The target is a phage tail assembly chaperone from Nitrosomonas.

Target sequence: MFKIEQQKTVIWPVPVSIPRDGGRITRSTFDAEFELLPQNEFTAIYQQDGGNDEDLLRRVLVGWQGVADPDGDPFDYSEERRELLIGIPYVRTALVSAYLDCSFGKAAARKN

Starting nanobody, numbered sequentially along the chain: EVQLVESGGGLVQAGGSLRLSCVASGISVRGRPMAWYRQPPGNERDWVATITSGAKYYADSVKGRFTVSRDNAKNTLYLQMNSLEPEDTATYYCWDIRSDIWGQGTLVTVSS

Modelled complex:
């Protein structure tokens, strides 16, 4: 009997470029847990009316490690806190970039 | 009816540049999630770049060399490819994520 594996999650580094005064960039990294979607589920995110990058992240971002609030206390994953992170443009860009690289960019590594 | 037509491919020396075009009909490219993929000879399609209403995303292998953009007045998606390498040799496809429609592809050959 052939057994198809269940849907997987992966832990993937998210490099964030944080804008600072004077046009400087601070780089920081945290780990995100992503659910990897089949292509038909991925396209379905954008096929809904108003489907956007936040809707992608609401579907695929299911955990994280190494995030702190401004006081330095752990900012543990929750769906409410996910909404706060994805509302920050440079964090949202970093998360989507990491997901696309994790889900689609690995095809280049397979050539080796 | 949604149609995407790529053009601008050709033979170029390593280190050179090309700009690919993807002319859309049946949809407006404004704010629309669209992507570029490429298929190297004998290999699967690899993700290259994605543009959404809010941001542009690139595979690591092309980051800093390729730029995705659009011209809403011409209803056209572009891929500017600089510092081309032989590994960039592929058929390049434009993809409209919402309609799941692909163009026919345009061949880029990079000679050493």
């Amino acid at each position: 009997m052939f057994k198809i594996e269940q849907q997987k999650t992966v832990i993937w580094p998210v490099p964030v470029s944080i804008p600072r005064d004077g046009g400087r960039i601070t780089r920081s990294t945290f780990d995100a847990e992503f659910e990897l979607l089949p292509q038909n589920e991925f396209t379905a995110i954008y096929q809904q009316d108003g489907g956007n990058d936040e809707d992608l992240l609401r579907r695929v971002l299911v955990g994280w490690q190494g995030v702190a609030d401004p006081d330095g206390d752990p900012f543990d994953y929750s769906e409410e806190r996910r909404e706060l992170l994805i509302g920050i443009p440079y964090v949202r860009t970093a998360l989507v970039s990491a997901y696309l690289d994790c889900s689609f960019g690995k095809a280049a590594a397979r050539k080796n | 009816e949604v149609q995407l037509v790529e053009s601008g491919g050709g033979l170029v020396q390593a280190g050179g540049s090309l700009r690919l075009s993807c002319v859309a009909s049946g949809i407006s490219v404004r704010g629309r999630p669209m992507a570029w993929y490429r298929q190297p000879p004998g290999n699967e399609r690899d993700w290259v770049a994605t543009i959404t209403s809010g941001a542009k995303y690139y595979a690591d292998s092309v980051k800093g060399r390729f730029t995705v953009s659009r011209d809403n007045a011409k209803n056209t998606l572009y891929l500017q490819m600089n510092s081309l390498e032989p590994e960039d040799t592929a058929t390049y496809y434009c993809w409209d994520i919402r309609s799941d429609i692909w163009g026919q592809g345009t061949l880029v050959t990079v000679s050493s």

Every structure and binding outcome here is a computer prediction, not a measurement.

The first mutant is T52H in the binder's CDR2, where threonine packs against target D53 and hydrogen-bonds to it. In this variant, the binder's predicted hold on the target is weaker than that of the starting design, which remains the reference. No reliable binding pose emerges. The histidine ring may be too bulky to reproduce the hydroxyl's close approach to the aspartate.

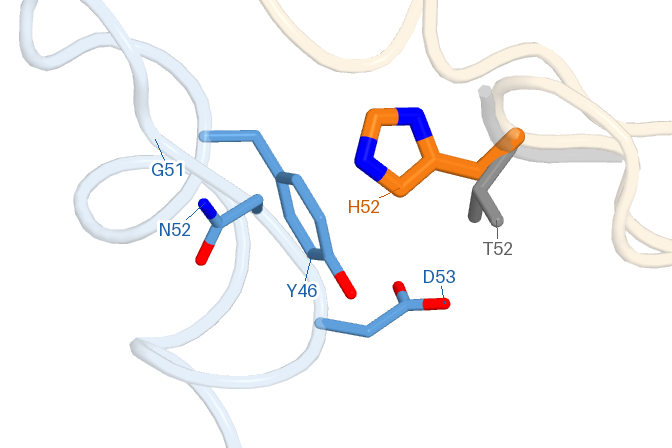
T52H laid onto the reference pose near target Y46 and D53, with the old side chain gray, the new one orange and target residues blue. Dashes in these pictures mark polar contacts in a single prediction; the text goes by what most predictions agree on, which may be fewer bonds.

A55L replaces a CDR2 alanine that only grazes target T93. It would seem that this leaves predicted affinity lower, and the mutation is dropped. The complex is too uncertain to assign contacts, but the loop may lack room for a larger side chain here.

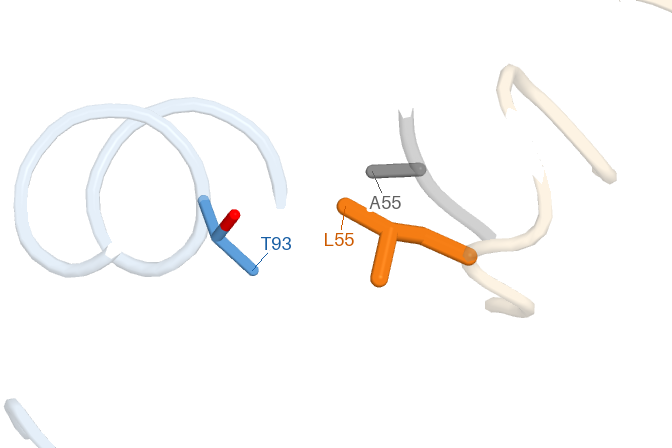
A55L beside target T93.

R98Y changes a CDR3 arginine that packs on target Y46 and hydrogen-bonds to its backbone, while its own backbone bonds to target Q47. The predicted change in binding is a decrease. With no dependable pose, one can only infer that a rigid ring substitutes poorly for a long, flexible, positively charged chain. The reference stands.

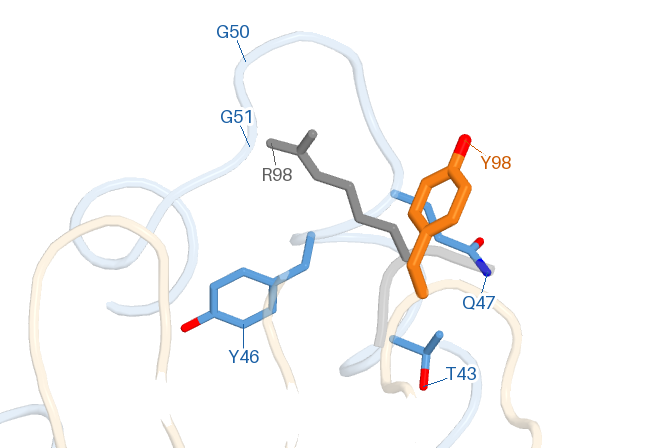
R98Y near target T43, Y46 and Q47.

T52S/Y57L/R98K/D100I alters both CDR2 and CDR3. Binder T52 and Y57 each hydrogen-bond to target D53, and Y57 also packs on target D53, T93, V96, S97 and L100. Binder R98 engages target Y46 and Q47, while binder D100 brushes target Q39 and T43. This mutant is a predicted regression from the reference, and its placement is unresolved. Losing the tyrosine's hydroxyl and broad ring is a plausible cause, although the four mutations cannot be separated.

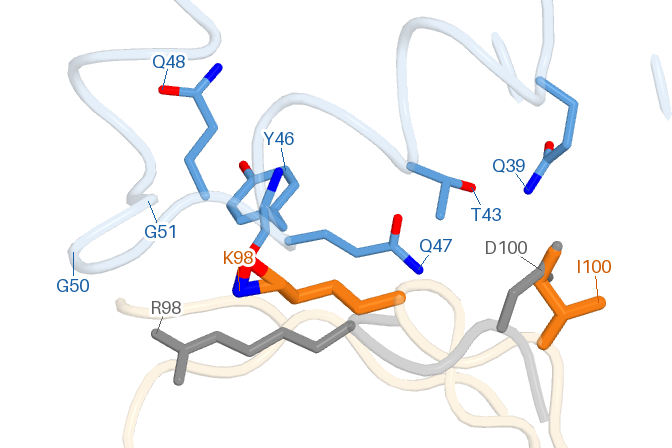
R98K and D100I near target Q39, T43, Y46 and Q47.

G54A/A55G/R98K/D100E involves the same two loops. Binder G54 has no steady contact, A55 grazes target T93, R98 lies on target Y46, and D100 just reaches target Q39 and T43. The expectation is that this combination greatly strengthens binding, and it becomes the reference.

Binder A54 now packs on target D53, which G55 touches lightly. Binder K98 gives up the hydrogen bond to the backbone of target Y46 but keeps the packing and the bond to target Q47. Binder E100 packs on target T43 and hydrogen-bonds to both T43 and Q47, probably because its extra methylene brings the carboxylate within reach. Elsewhere, binder D46 packs on target K106, binder W47 forms a backbone-to-backbone bond with target F104, and the backbone of binder D60 bonds to target D101, while binder Y57 loses target S97. The binder seems to seat better overall, and no single mutation can take the credit.

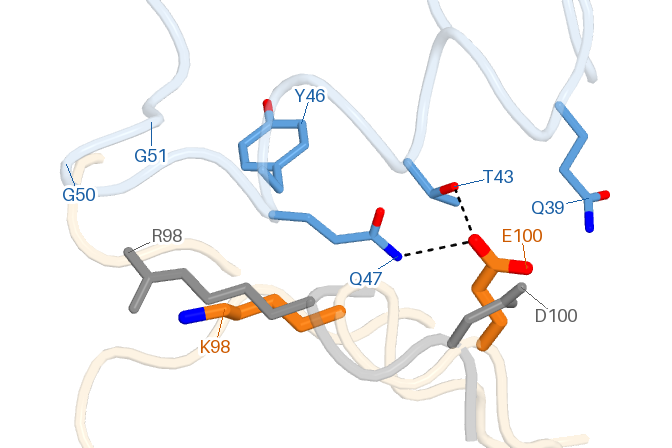
R98K and D100E near target Q39, T43, Y46 and Q47.

K98T replaces the new CDR3 lysine, which packs on target Y46 and bonds through its backbone to target Q47. In this variant, the binder's modelled hold is much weaker, so lysine stays. No convincing pose is found. A short, branched threonine probably cannot lie along the target tyrosine as lysine and arginine do.

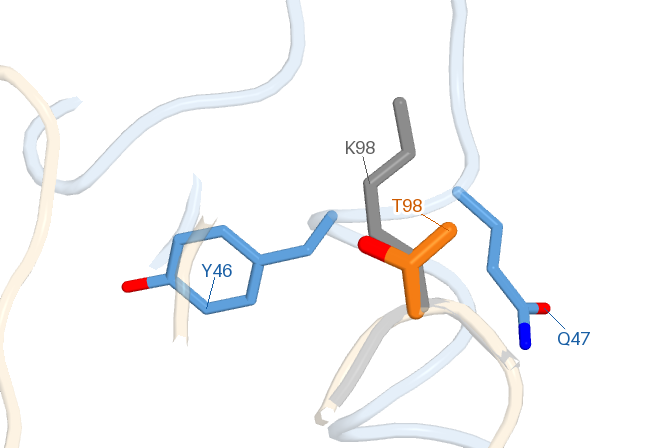
K98T laid onto the reference pose beside target Y46 and Q47.

S28T/K98R/S99R/E100D changes two binder serines without steady contacts, one in CDR1 and one in CDR3, together with K98 on target Y46 and E100 on target T43 and Q47. It would seem that the set leaves predicted affinity far lower, and none of it is kept.

Binder T28 and R99 make no lasting contacts. Binder R98 hydrogen-bonds to the backbones of target Y46 and Q48, packs on and bonds to Q47, and forms a salt bridge with D49, but it no longer packs on Y46. Binder D100 bonds to target Q39 in place of T43 and Q47. Binder A54 also loses target D53, and binder D60 its bond to target D101. The arginine's new polar contacts apparently do not make up for these losses.

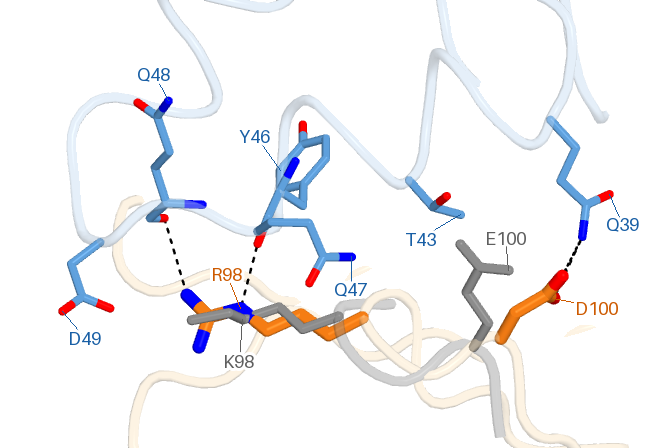
K98R and E100D near target Q39, T43, Y46, Q47, Q48 and D49.

G55S adds a side chain to the CDR2 glycine that lightly touches target D53. The predicted change in binding is a large decrease, and glycine is retained. The mutant has no trustworthy pose. Together with A55L, this suggests that the loop needs minimal bulk here, or a backbone shape that glycine adopts most easily.

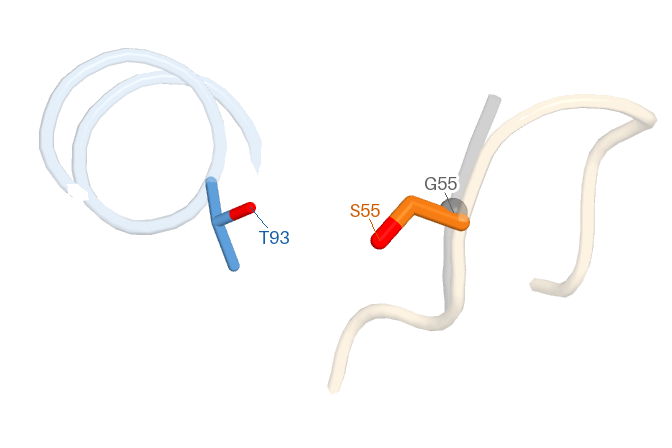
G55S beside target T93.

T50G/T52N/I97V/E100H changes four contacting binder residues. In CDR2, T50 packs on target L100 and T52 bonds to target D53. In CDR3, I97 packs on target F42, T43 and Y46, and E100 bonds to target T43 and Q47. The mutant is a large predicted step back from the reference and has no settled position on the target. Glycine and valine remove packing surface, while asparagine and histidine alter hydrogen-bond geometry, so any of the four could contribute.

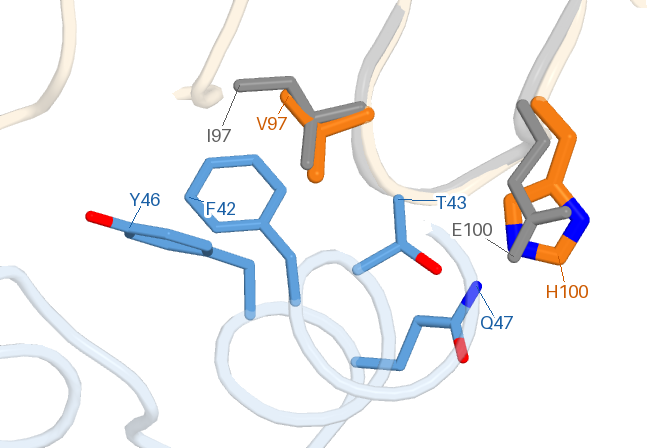
I97V and E100H laid onto the reference pose near target F42, T43, Y46 and Q47.

Y57H/A59S/I97E/K98N replaces binder Y57, which spans target D53, T93, V96 and L100, and binder A59, which grazes target D101. It also replaces binder I97 and K98, both resting on target Y46. The expectation is that these mutations greatly weaken binding, and they are discarded. No pose is reliable enough to read. Placing a charge against the target's F42 and Y46 rings is probably costly, as may be the shorter side chains at 57 and 98.

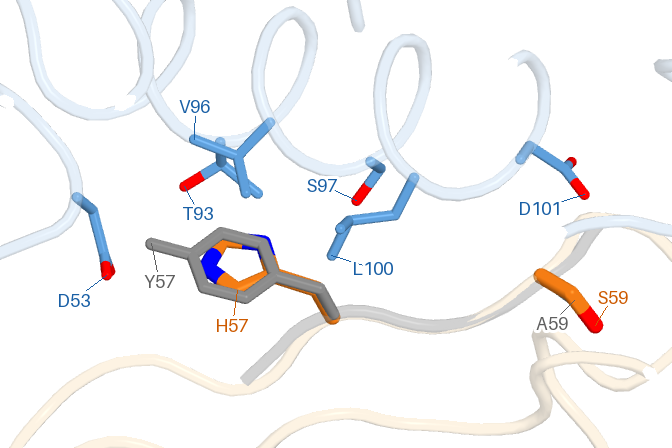
Y57H and A59S laid onto the reference pose near target D53, T93, V96, L100 and D101.

A59N changes only that CDR2 alanine at the edge of target D101. In this variant, the binder's predicted grip is weaker, and the reference is unchanged. Binder N59 does hydrogen-bond to target D101, and binder Y57 regains target S97, but the backbone of binder D60 loses its own bond to D101. The new bond appears to displace an existing one, which may be a poor trade.

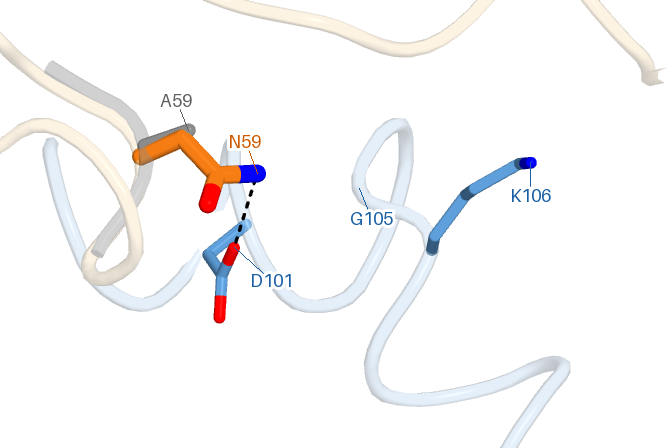
A59N near target D101, G105 and K106.

P33F/Y57W/W95T/I97Q touches all three binding loops. Binder P33 packs on target Y46, and Y57 covers target D53, T93, V96 and L100. Binder W95 packs on target Q39, F42 and T43, and I97 on target F42, T43 and Y46. It would seem that the combination leaves computed affinity much lower, so it is set aside. The binder's placement is uncertain. Enlarging positions 33 and 57 may cause crowding, while threonine and glutamine offer the target helix less nonpolar surface.

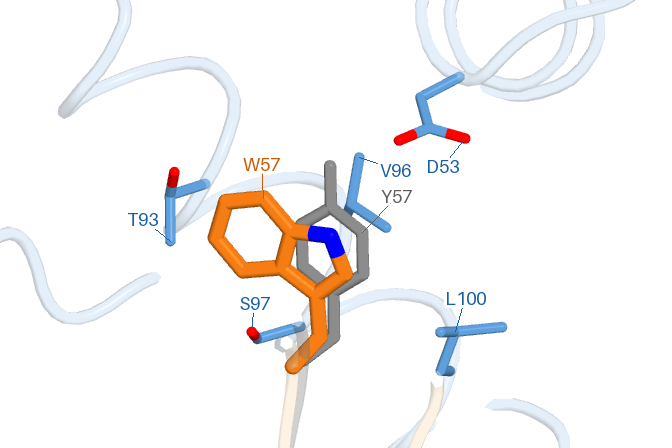
Y57W laid onto the reference pose near target D53, T93, V96, S97 and L100.

P33E replaces the CDR1 proline that packs on target Y46. The predicted change in binding is a steep decrease, with no credible pose, and proline stays. Its compact ring probably suits the tyrosine and steadies the loop, whereas glutamate adds flexibility and a negative charge.

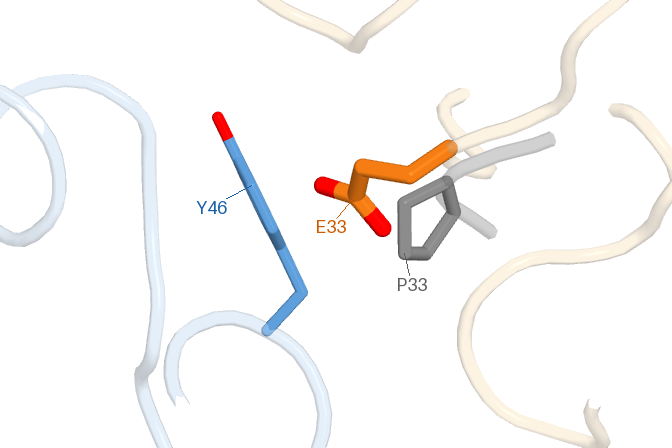
P33E beside target Y46.

K56L replaces a CDR2 lysine that has only a glancing contact with target T93. This mutant is a predicted improvement on the reference and takes its place. Binder L56 touches T93 just as lightly, so the contacts do not explain the gain. An effect on loop shape or local charge is possible.

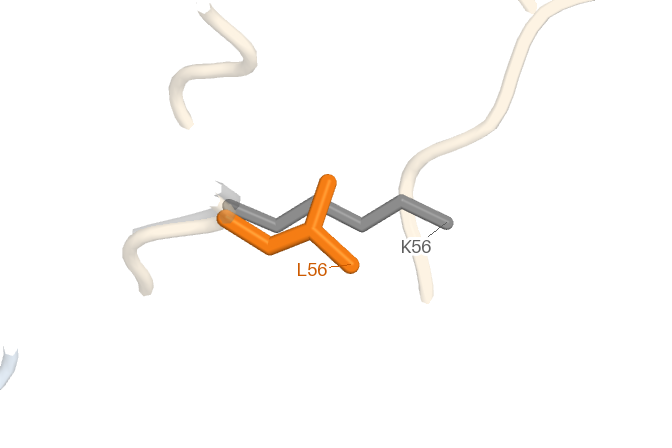
K56L, with no target residue close enough to be drawn.

S28T/R32K/A54G/E100D changes two CDR1 residues without steady contacts, along with binder A54 on target D53 and binder E100 on target T43 and Q47. The expectation is that this set sharply weakens binding, and it is not carried forward.

Binder T28 and K32 still make no steady contact, G54 only brushes target D53, and D100 again bonds to target Q39 instead. Binder T50 and Y57 pick up packing on target L100 and S97, respectively, but binder D60 loses its bond to target D101. The resemblance to S28T/K98R/S99R/E100D points to the value of glutamate's reach, although both mutants also carry S28T and lose the packing at position 54.

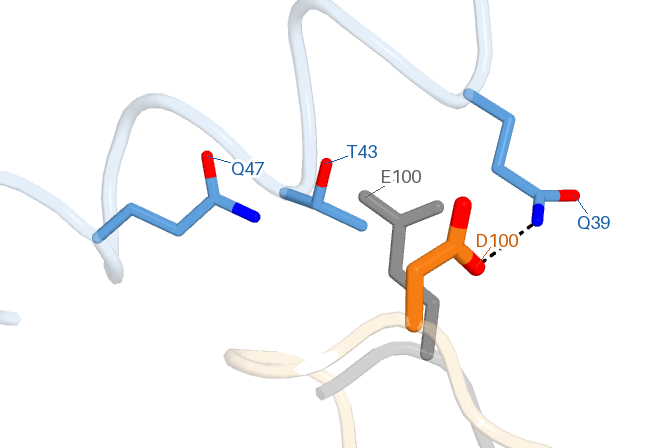
E100D near target Q39, T43 and Q47.

Y57L on its own replaces the CDR2 tyrosine that hydrogen-bonds to target D53 and packs on D53, T93 and V96. In this variant, the binder's predicted hold is far weaker, and tyrosine is kept. No well-defined pose results. Leucine lacks both the hydroxyl and the flat ring, and the mutants containing histidine or tryptophan here also fare poorly, consistent with a need for tyrosine's particular shape and bonding.

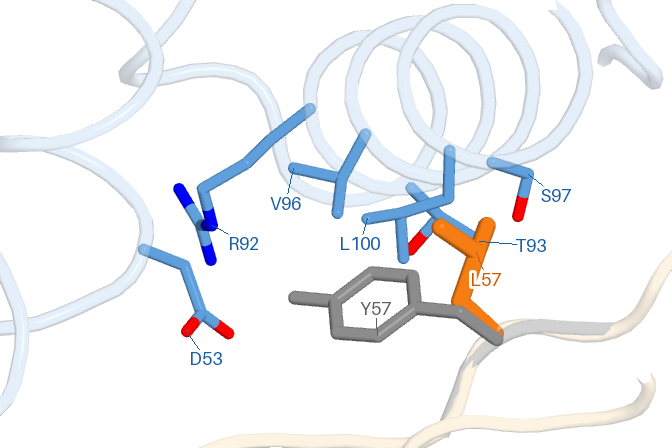
Y57L laid onto the reference pose near target D53, T93, V96 and L100.

The best design overall is G54A/A55G/K56L/R98K/D100E. It has a confidently modelled interface and is predicted to bind far better than the starting nanobody.

Its sequence: EVQLVESGGGLVQAGGSLRLSCVASGISVRGRPMAWYRQPPGNERDWVATITSAGLYYADSVKGRFTVSRDNAKNTLYLQMNSLEPEDTATYYCWDIKSEIWGQGTLVTVSS

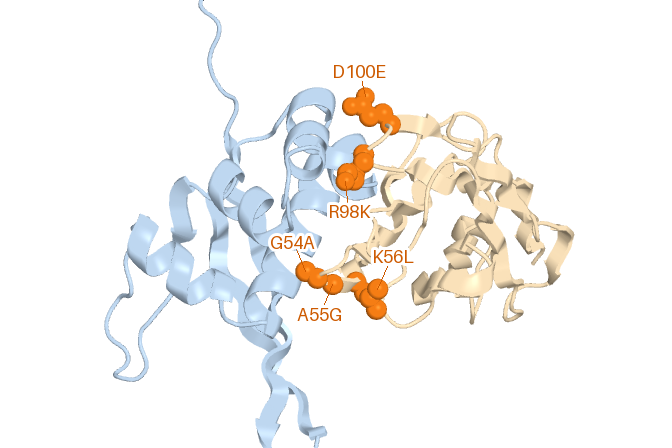
The whole final complex, with the target pale blue, the binder pale orange and the side chains that differ from the start as orange spheres.

Against the target helix bearing Q39, F42, T43, Y46 and Q47, the predictions favor nonpolar packing from binder P33, W95 and I97, a long, flexible lysine at 98, and a glutamate at 100 that reaches target T43 and Q47. Around target D53, they favor hydrogen bonds from binder T52 and Y57, with the tyrosine ring extending over target T93 and V96. In that loop they also prefer alanine at 54, glycine at 55 and leucine over lysine at 56. The preferences at 54, 95, 97 and 100 rest only on combined mutations.

The binder's framework completes the modelled interface, with W47 on target L100, D101 and F104, Y37 on target F104, D46 on target K106, and the D60 backbone bonded to target D101. None of these positions is tested by mutation. The predictions disfavor histidine at binder 52, added bulk at 55, a negative charge at 33, short or aromatic residues at 98, and replacement of Y57. They also caution against adding polar contacts, as at 59, that come at the expense of existing ones.